An arginine sits on a helix of a PPOX class probable FMN-dependent enzyme from Thermomonosporaceae, its long, charged side chain surrounded by small alanines. This patch is the target site for a nanobody.

The target sequence is: MAGESLSDYEHDAVDSVERLREVYGEPNRLVIDKVADRLDATTARFVAASSLVIVGSQGADGRLDVSPRGGPPGFVRVLGERLLAMPDAKGNRRLDTLRNVAETGRVGMLFLVPGRPDTIRVNGRALISMRPELLERMPTEGGRPNAVLLVEPREVFMHCPRALNFSGAWKPEEWLAPGAAPSGGEMLAARMAELGRDLTAAHAEP

The starting nanobody is: QVQLVESGGGLVQAGGSLRLSCAASGSLSNVIGLGWYRQAPGKQRELVAAIFLEGFIMYADSVKGRFTLSRDNAKNTVYLQMNSLKPEDTAVYYCNVATRREYWGQGTQVTVSS

Predicted complex (target, then binder):
């Protein structure tokens, strides 16, 4: 049986910023002023230490995508205070992020340093480059990338560490027992069974 | 393992110049950050200048235009040229290299008299 749906809540949904401000008030000056339009030396140093980035993008039709990107620390390269480069690792050819950026030129990035509760948000404009000399400068562990995502930061600011602290994301003693959550393989198998398909290794892509 | 040796500190009059050196021994592979910090008495250590993997250099706003960071790969040495020094620049200056570990030099004192 289906549970609740979003439509059950639409008739009294909050639909204005004014109503939100009645409950939350106005942000203080520090919250506003922490947002920069470029990297500074400390935020650039944080980006250079990051091995995990969450990337959000939006296509021309308004559809959203969010996906993780990982590599050794500094896999997102700092080329200037207003320029970052993330070489595209080979994947399953789905290309959701690259397609969205090609259509809209917009990206949001959340930089994580495993073991640190701090994060930095970088939102900005982006483009995809396949310029040969750029690809040669940006080797990945899988070799020469097929493309590089270039990002011009427009908003740069640190996030409060609250979510990572509350979640225990970097505290192994607080993690659920192995098997408390299904594996990716289990979830894929269940989806294929719903579609009436057999799952075989020959059809899987890395 | 990386060892860092700073030199070039000293006493200088306001408006003067100093050049700090940081000689590195050992491998500098997988460096995510290389640069200089400083700490004045009773204050937090602050980043002064850093060089990134692609060779881009960034400076703290308080030193932009006065300090220049450079690197001599043949000598495995990083330099901080400090011009137009002010009393506010008085601090112990530390060389820092970050990889999966952090390496610090012992520090070199810079004192700028008025």
């Amino acid at each position: 049986m289906a549970g609740e749906s979003l439509s059950d809540y639409e008739h009294d949904a909050v639909d204005s910023v004014e109503r939100l401000r009645e409950v939350y008030g106005e942000p203080n000056r520090l919250v506003i002023d922490k947002v920069a339009d470029r990297l500074d030396a400390t935020t650039a140093r944080f980006v250079a230490a990051s091995s995990l980035v969450i990337v959000g993008s939006q296509g021309a039709d308004g559809r959203l995508d969010v996906s993780p990107r990982g590599g050794p620390p500094g896999f997102v390269r700092v080329l200037g205070e207003r320029l970052l480069a993330m070489p595209d690792a080979k994947g399953n050819r789905r290309l959701d992020t690259l397609r969205n950026v090609a259509e809209t030129g917009r990206v949001g990035m959340l930089f994580l340093v495993p073991g640190r509760p701090d994060t930095i948000r970088v939102n900005g404009r982006a483009l995809i480059s396949m310029r040969p000399e750029l690809l040669e400068r940006m080797p990945t562990e899988g070799g020469r990338p097929n493309a590089v995502l270039l990002v011009e930061p427009r908003e740069v600011f640190m996030h409060c560490p609250r979510a990572l602290n509350f979640s225990g994301a970097w505290k192994p003693e607080e993690w659920l027992a192995p098997g408390a959550a299904p594996s990716g393989g289990e979830m894929l198998a269940a989806r294929m069974a719903e579609l009436g398909r057999d799952l075989t290794a020959a059809h899987a892509e890395p | 393992q990386v060892q860092l040796v700073e030199s070039g500190g000293g006493l200088v009059q306001a408006g003067g110049s100093l050049r700090l050196s940081c000689a590195a021994s050992g491998s500098l592979s997988n460096v995510i950050g290389l640069g200089w910090y400083r700490q004045a008495p009773g204050k937090q250590r602050e980043l002064v200048a850093a060089i990134f993997l692609e060779g881009f250099i960034m400076y703290a706003d308080s030193v932009k235009g006065r300090f220049t960071l450079s690197r001599d790969n043949a000598k495995n040495t990083v330099y901080l040229q400090m011009n137009s020094l002010k009393p506010e620049d008085t601090a112990v200056y530390y060389c820092n290299v970050a990889t999966r570990r952090e390496y610090w030099g012992q520090g070199t004192q810079v004192t700028v008299s008025s």

Numbering runs sequentially along each chain, without an antibody scheme. Every structure here, and every gain, loss or tie, is computed rather than measured.

That arginine is R45, and at the start it hydrogen bonds to the nanobody's Y37 and N96. The nanobody's CDR2 loop lays F52 beside it, while E54 forms salt bridges with target R77 and R137. Each candidate is made from, and compared with, the parent, meaning the best design so far.

## Serine at 99

What does T99->S do in CDR3? The candidate ranks level with the parent, which stays. Serine keeps threonine's hydroxyl and drops its methyl group, and neither residue makes lasting contact with the target.

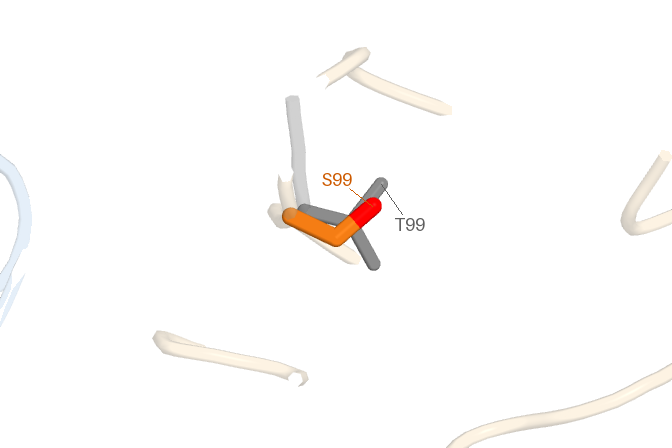
T99->S, with the old side chain in gray and the new in orange; target residues, blue in close-ups, are too distant to appear here. The close-ups each come from a single predicted structure, whose polar contacts are dashed; some don't hold up in repeat predictions, and the text doesn't count them.

## Aspartate at 102

Does shortening a CDR3 acid with E102->D matter? Predicted binding is essentially unchanged, and the swap is not kept. Neither acid holds a steady contact in this setting. Elsewhere, binder E54 picks up target M138 and binder M58 leaves target L39, to no net advantage.

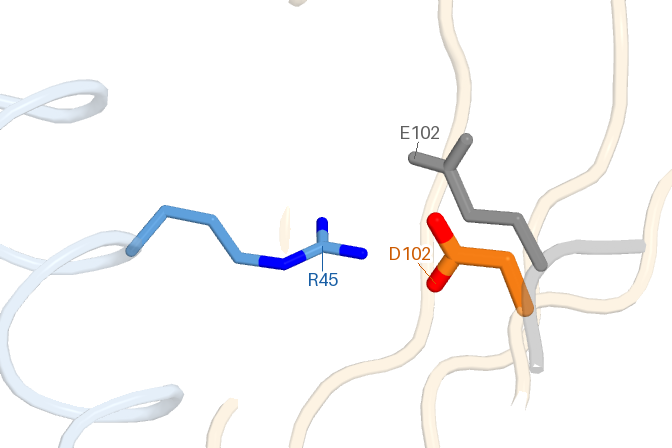
E102->D, shown with target R45.

## Glutamate at 53

How does L53->E fare in CDR2? It is predicted to diminish binding, so leucine stays. Leucine rests against target R77, whereas glutamate only grazes it. An acid near an arginine looks attractive, but arginine also has a hydrocarbon stem, and nonpolar packing seems to be worth more here than an opposite charge.

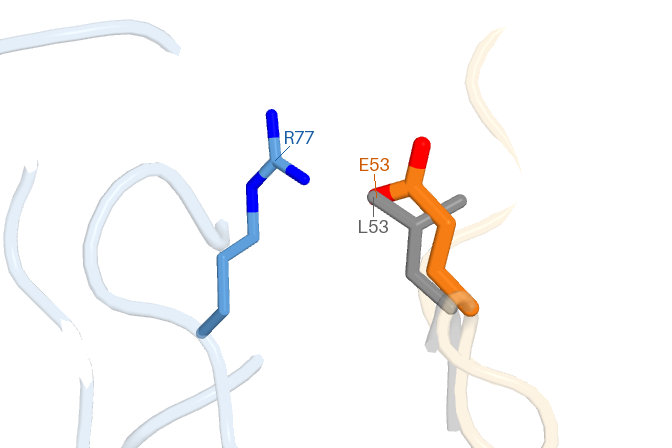
L53->E beside target R77.

## Tyrosine at 53, isoleucine at 58

What happens when CDR2 takes L53->Y and M58->I together? This candidate is expected to be a much weaker binder and is dropped. In the parent, L53 meets target R77, and M58 lies across target L39, D40, A41 and E81. The candidate cannot be placed reliably, so its contacts are unknown. A bulky ring at 53 or a stiffer, branched residue at 58 could be responsible.

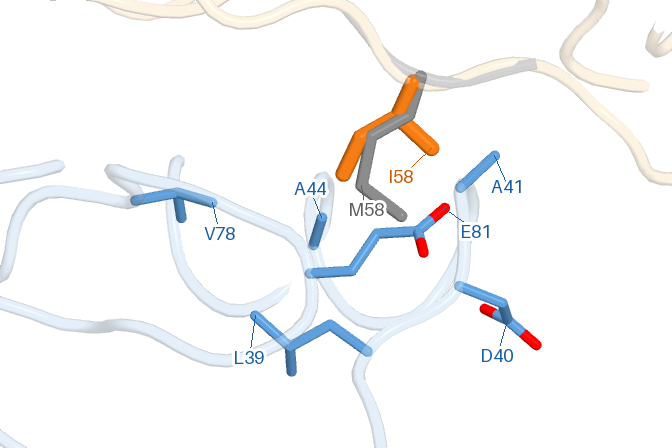
M58->I among target L39, D40, A41, A44, V78 and E81.

## Alanine at 32

What comes of trimming CDR1 with I32->A? The swap is predicted to boost binding, and the candidate becomes the parent. Isoleucine touches target A49 and P73, while alanine settles against A48 instead. The smaller side chain may let the loop sit more comfortably on the helix. The gain comes even though binder D61 loses its salt bridge to target R38 and binder M58 loses target L39.

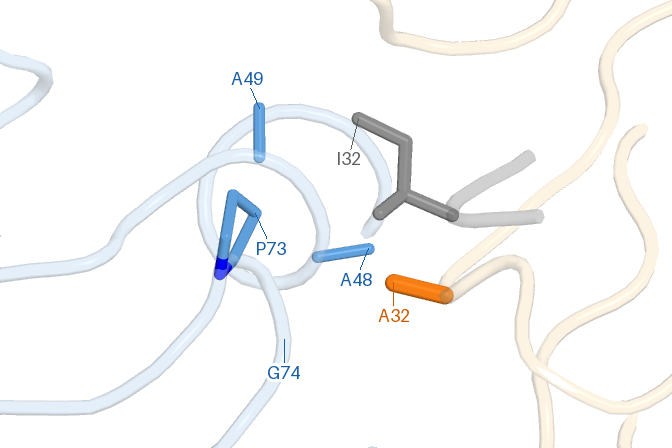
I32->A near target A48, A49, P73 and G74.

## Phenylalanine at 96

How does N96->F play out in CDR3, opposite the target's R45? It ranks higher and is carried forward. Asparagine's hydrogen bonding to R45 gives way to packing by the ring, plausibly because an aromatic face suits arginine's flat, positive tip and long stem. Nearby changes may contribute too: binder A32, L47 and R100 gain contact with target P73, R45 and P72 respectively, although binder Y37 stops packing against R45.

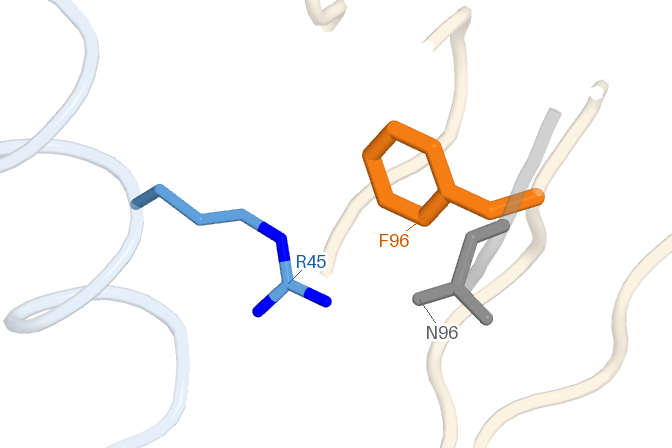
N96->F next to target R45.

## Methionine at 100

What if CDR3 gives up a charge through R100->M? The swap is expected to hurt, and the parent stands. Arginine lies along target P72 and P73, but methionine keeps only P73. It is shorter and uncharged, so lost reach, lost charge or both could explain the decline.

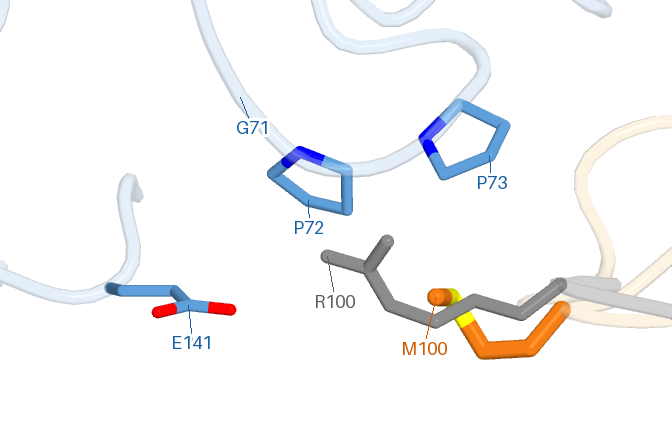
R100->M with target G71, P72, P73 and E141.

## Glutamate at 53 in a new setting

With A32 and F96 in place, what does L53->E do now? It ranks far lower than the parent and is discarded. Leucine still leans on target R77 in the parent, while the glutamate version has no dependable placement. The direction matches the earlier result, though contacts cannot explain the steeper fall.

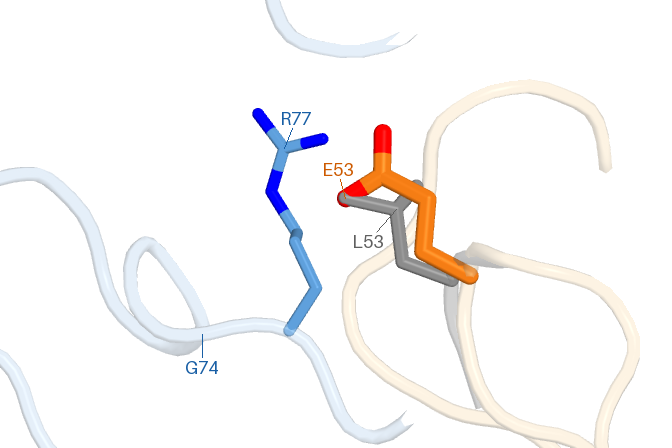
L53->E near target G74 and R77.

## Leucine at 100

Does the branched side chain of R100->L suit the target's prolines? It is predicted to diminish binding sharply, so arginine remains. Like methionine, leucine holds target P73 and loses P72, which suggests that hydrophobicity cannot replace arginine's length and charge. The contacts do not show why leucine costs more than methionine.

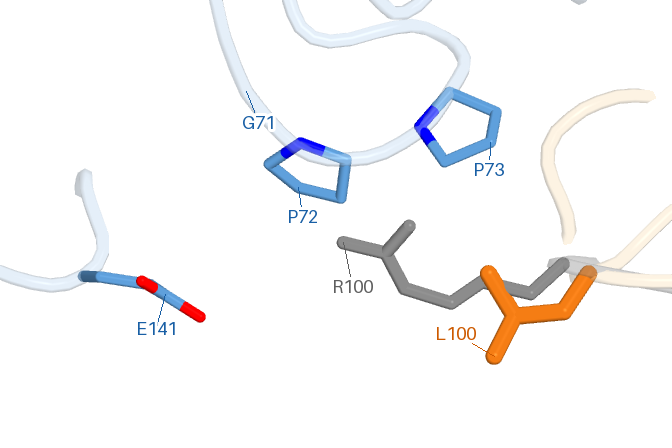
R100->L with target G71, P72, P73 and E141.

## Alanine at 29, isoleucine at 53

What about S29->A in CDR1 together with L53->I in CDR2? The candidate is expected to be a stronger binder, and both swaps enter the parent. Position 29 has no stable target contact before or after, and isoleucine meets target R77 as leucine does. Isoleucine might fit more snugly, or alanine might influence its loop's shape, but neither swap can be credited alone.

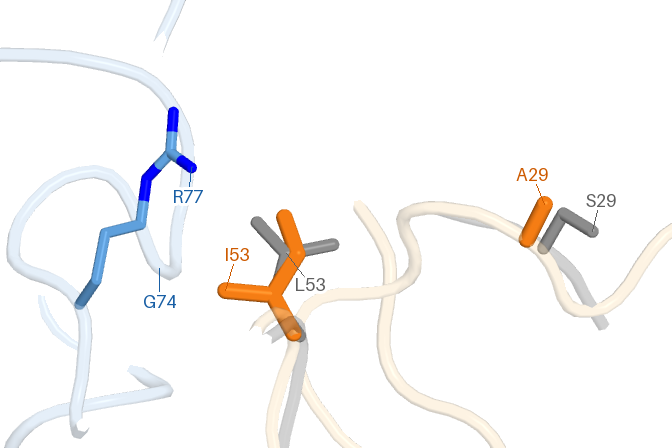
L53->I and S29->A, shown with target G74 and R77.

## Aspartate at 54

How much difference does one methylene make in E54->D? The swap is expected to hurt badly and is rejected. This CDR2 glutamate forms salt bridges with target R77 and R137 and lies against R77, L79 and M138. With aspartate, no trustworthy binding arrangement emerges. Since the charge is the same, glutamate's extra reach is probably what matters.

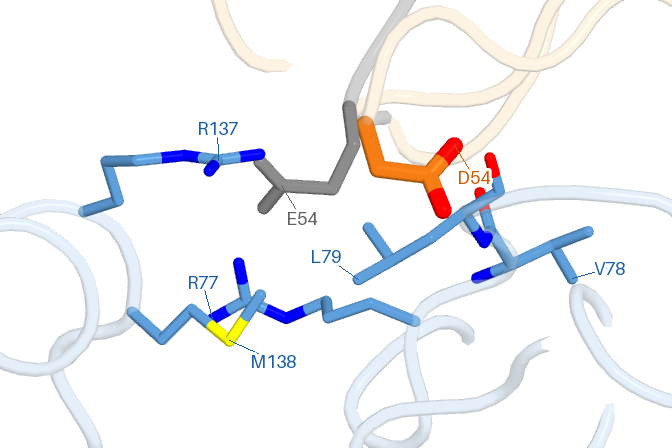
E54->D, overlaid on the parent's pose, with target R77, V78, L79, R137 and M138.

## Tyrosine at 52

What does adding a hydroxyl through F52->Y bring? The candidate ranks far lower, and phenylalanine stays. The original ring nestles among target A44, R45, A48 and V78. Tyrosine gains a hydrogen bond to the R45 backbone but loses V78, and binder I53 shifts from target R77 to G74. Fitting a polar group into this snug spot may cost more than the bond repays.

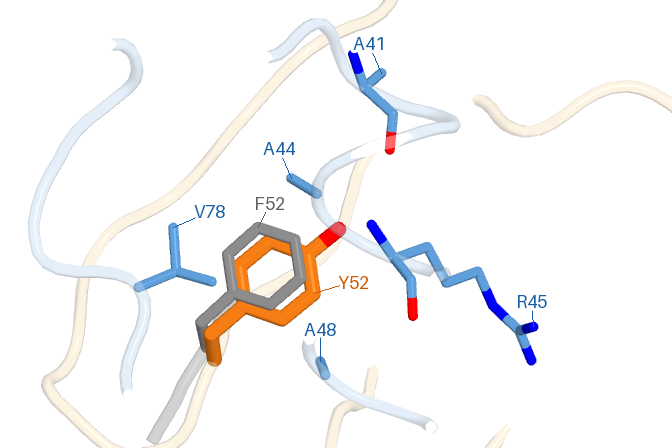
F52->Y among target A41, A44, R45, A48 and V78.

## Threonine at 56, asparagine at 96

What follows from pairing F56->T with the reversal F96->N? Together they are predicted to diminish binding greatly, and neither is kept. In the parent, F56 covers target L79, G80 and E81, and F96 rests on target R45. The candidate's position on the target is too uncertain to read contacts from. Undoing the earlier gain at 96 probably contributes, so the cost of threonine alone is unknown.

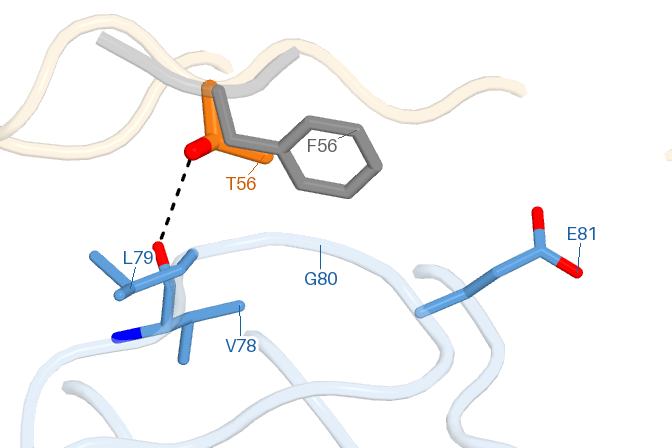
F56->T beside target V78, L79, G80 and E81.

## Tyrosine at 52, proline at 59

How does F52->Y do in the company of Y59->P? This candidate is expected to be a weaker binder, leaving the parent in place. Y52 again bonds to the backbone of target R45, this time keeping V78, and position 59 only brushes target A41 either way. Losing V78 is therefore unlikely to be tyrosine's whole problem, although proline's share cannot be cleanly separated.

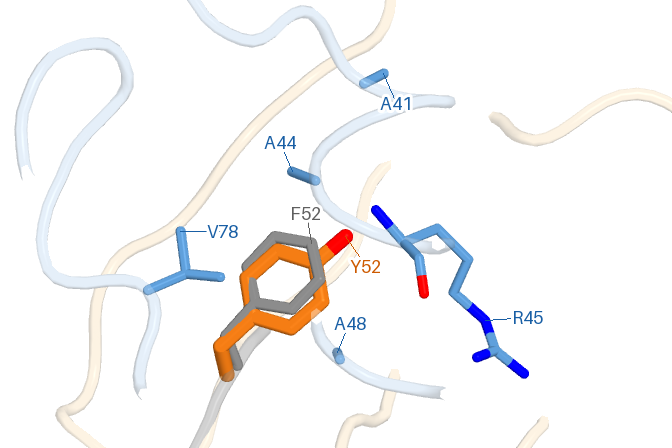
F52->Y in the paired candidate, with target A41, A44, R45, A48 and V78.

## Alanine at 33

What does an extra methyl group from G33->A do in CDR1? It is expected to help, and the swap is kept. Glycine has no persistent target contact, while alanine just reaches target R45 and A48, and binder A32 lets go of target P73. So light a touch hardly explains the gain. Alanine may fill a small gap or steady the backbone, which glycine leaves flexible.

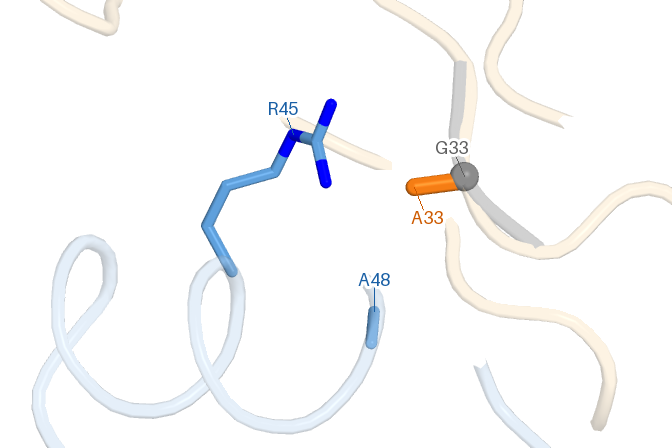
G33->A near target R45 and A48.

## What this target wants

The best design overall carries S29->A, I32->A, G33->A, L53->I and N96->F. It ranks far higher than the starting nanobody, and its interface is predicted with confidence.

Its sequence is: QVQLVESGGGLVQAGGSLRLSCAASGSLANVAALGWYRQAPGKQRELVAAIFIEGFIMYADSVKGRFTLSRDNAKNTVYLQMNSLKPEDTAVYYCFVATRREYWGQGTQVTVSS

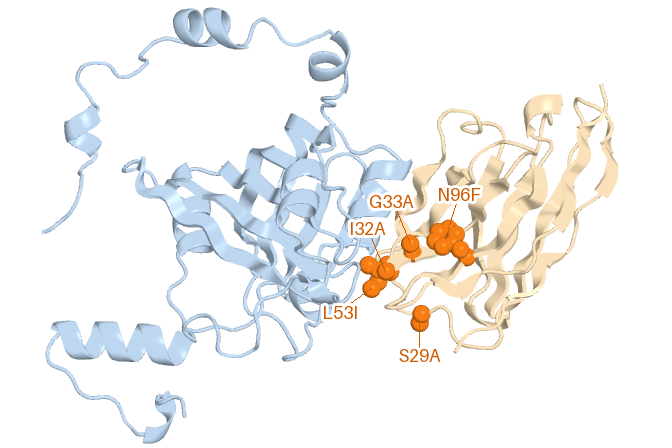
The final complex, with the target in pale blue, the nanobody in pale orange and side chains that differ from the start as orange spheres.

The predictions favor a binder that surrounds target R45, with phenylalanines at 52 and 96 and leucine at 47. Binder E102 adds a salt bridge to R45 in the final model, though its value there is untested. Beside the same helix, alanine is preferred to isoleucine at binder position 32 and to glycine at 33.

Along the target strand from R77 to G80, the favored binder has an aliphatic side chain at 53 and a glutamate at 54, long enough to bridge target R77 and R137. It also retains F56 on the strand and M58 against target D40 and A41, although neither is tested alone. At 100, arginine is preferred, and in the final model it touches target P72 and pairs with E141.

The predictions argue against an acid at 53, a shorter acid at 54, a hydroxyl on the ring at 52 and nonpolar replacements at 100. On this surface, close packing and sufficient reach appear to count for more than an added hydrogen bond or a charge that merely looks complementary.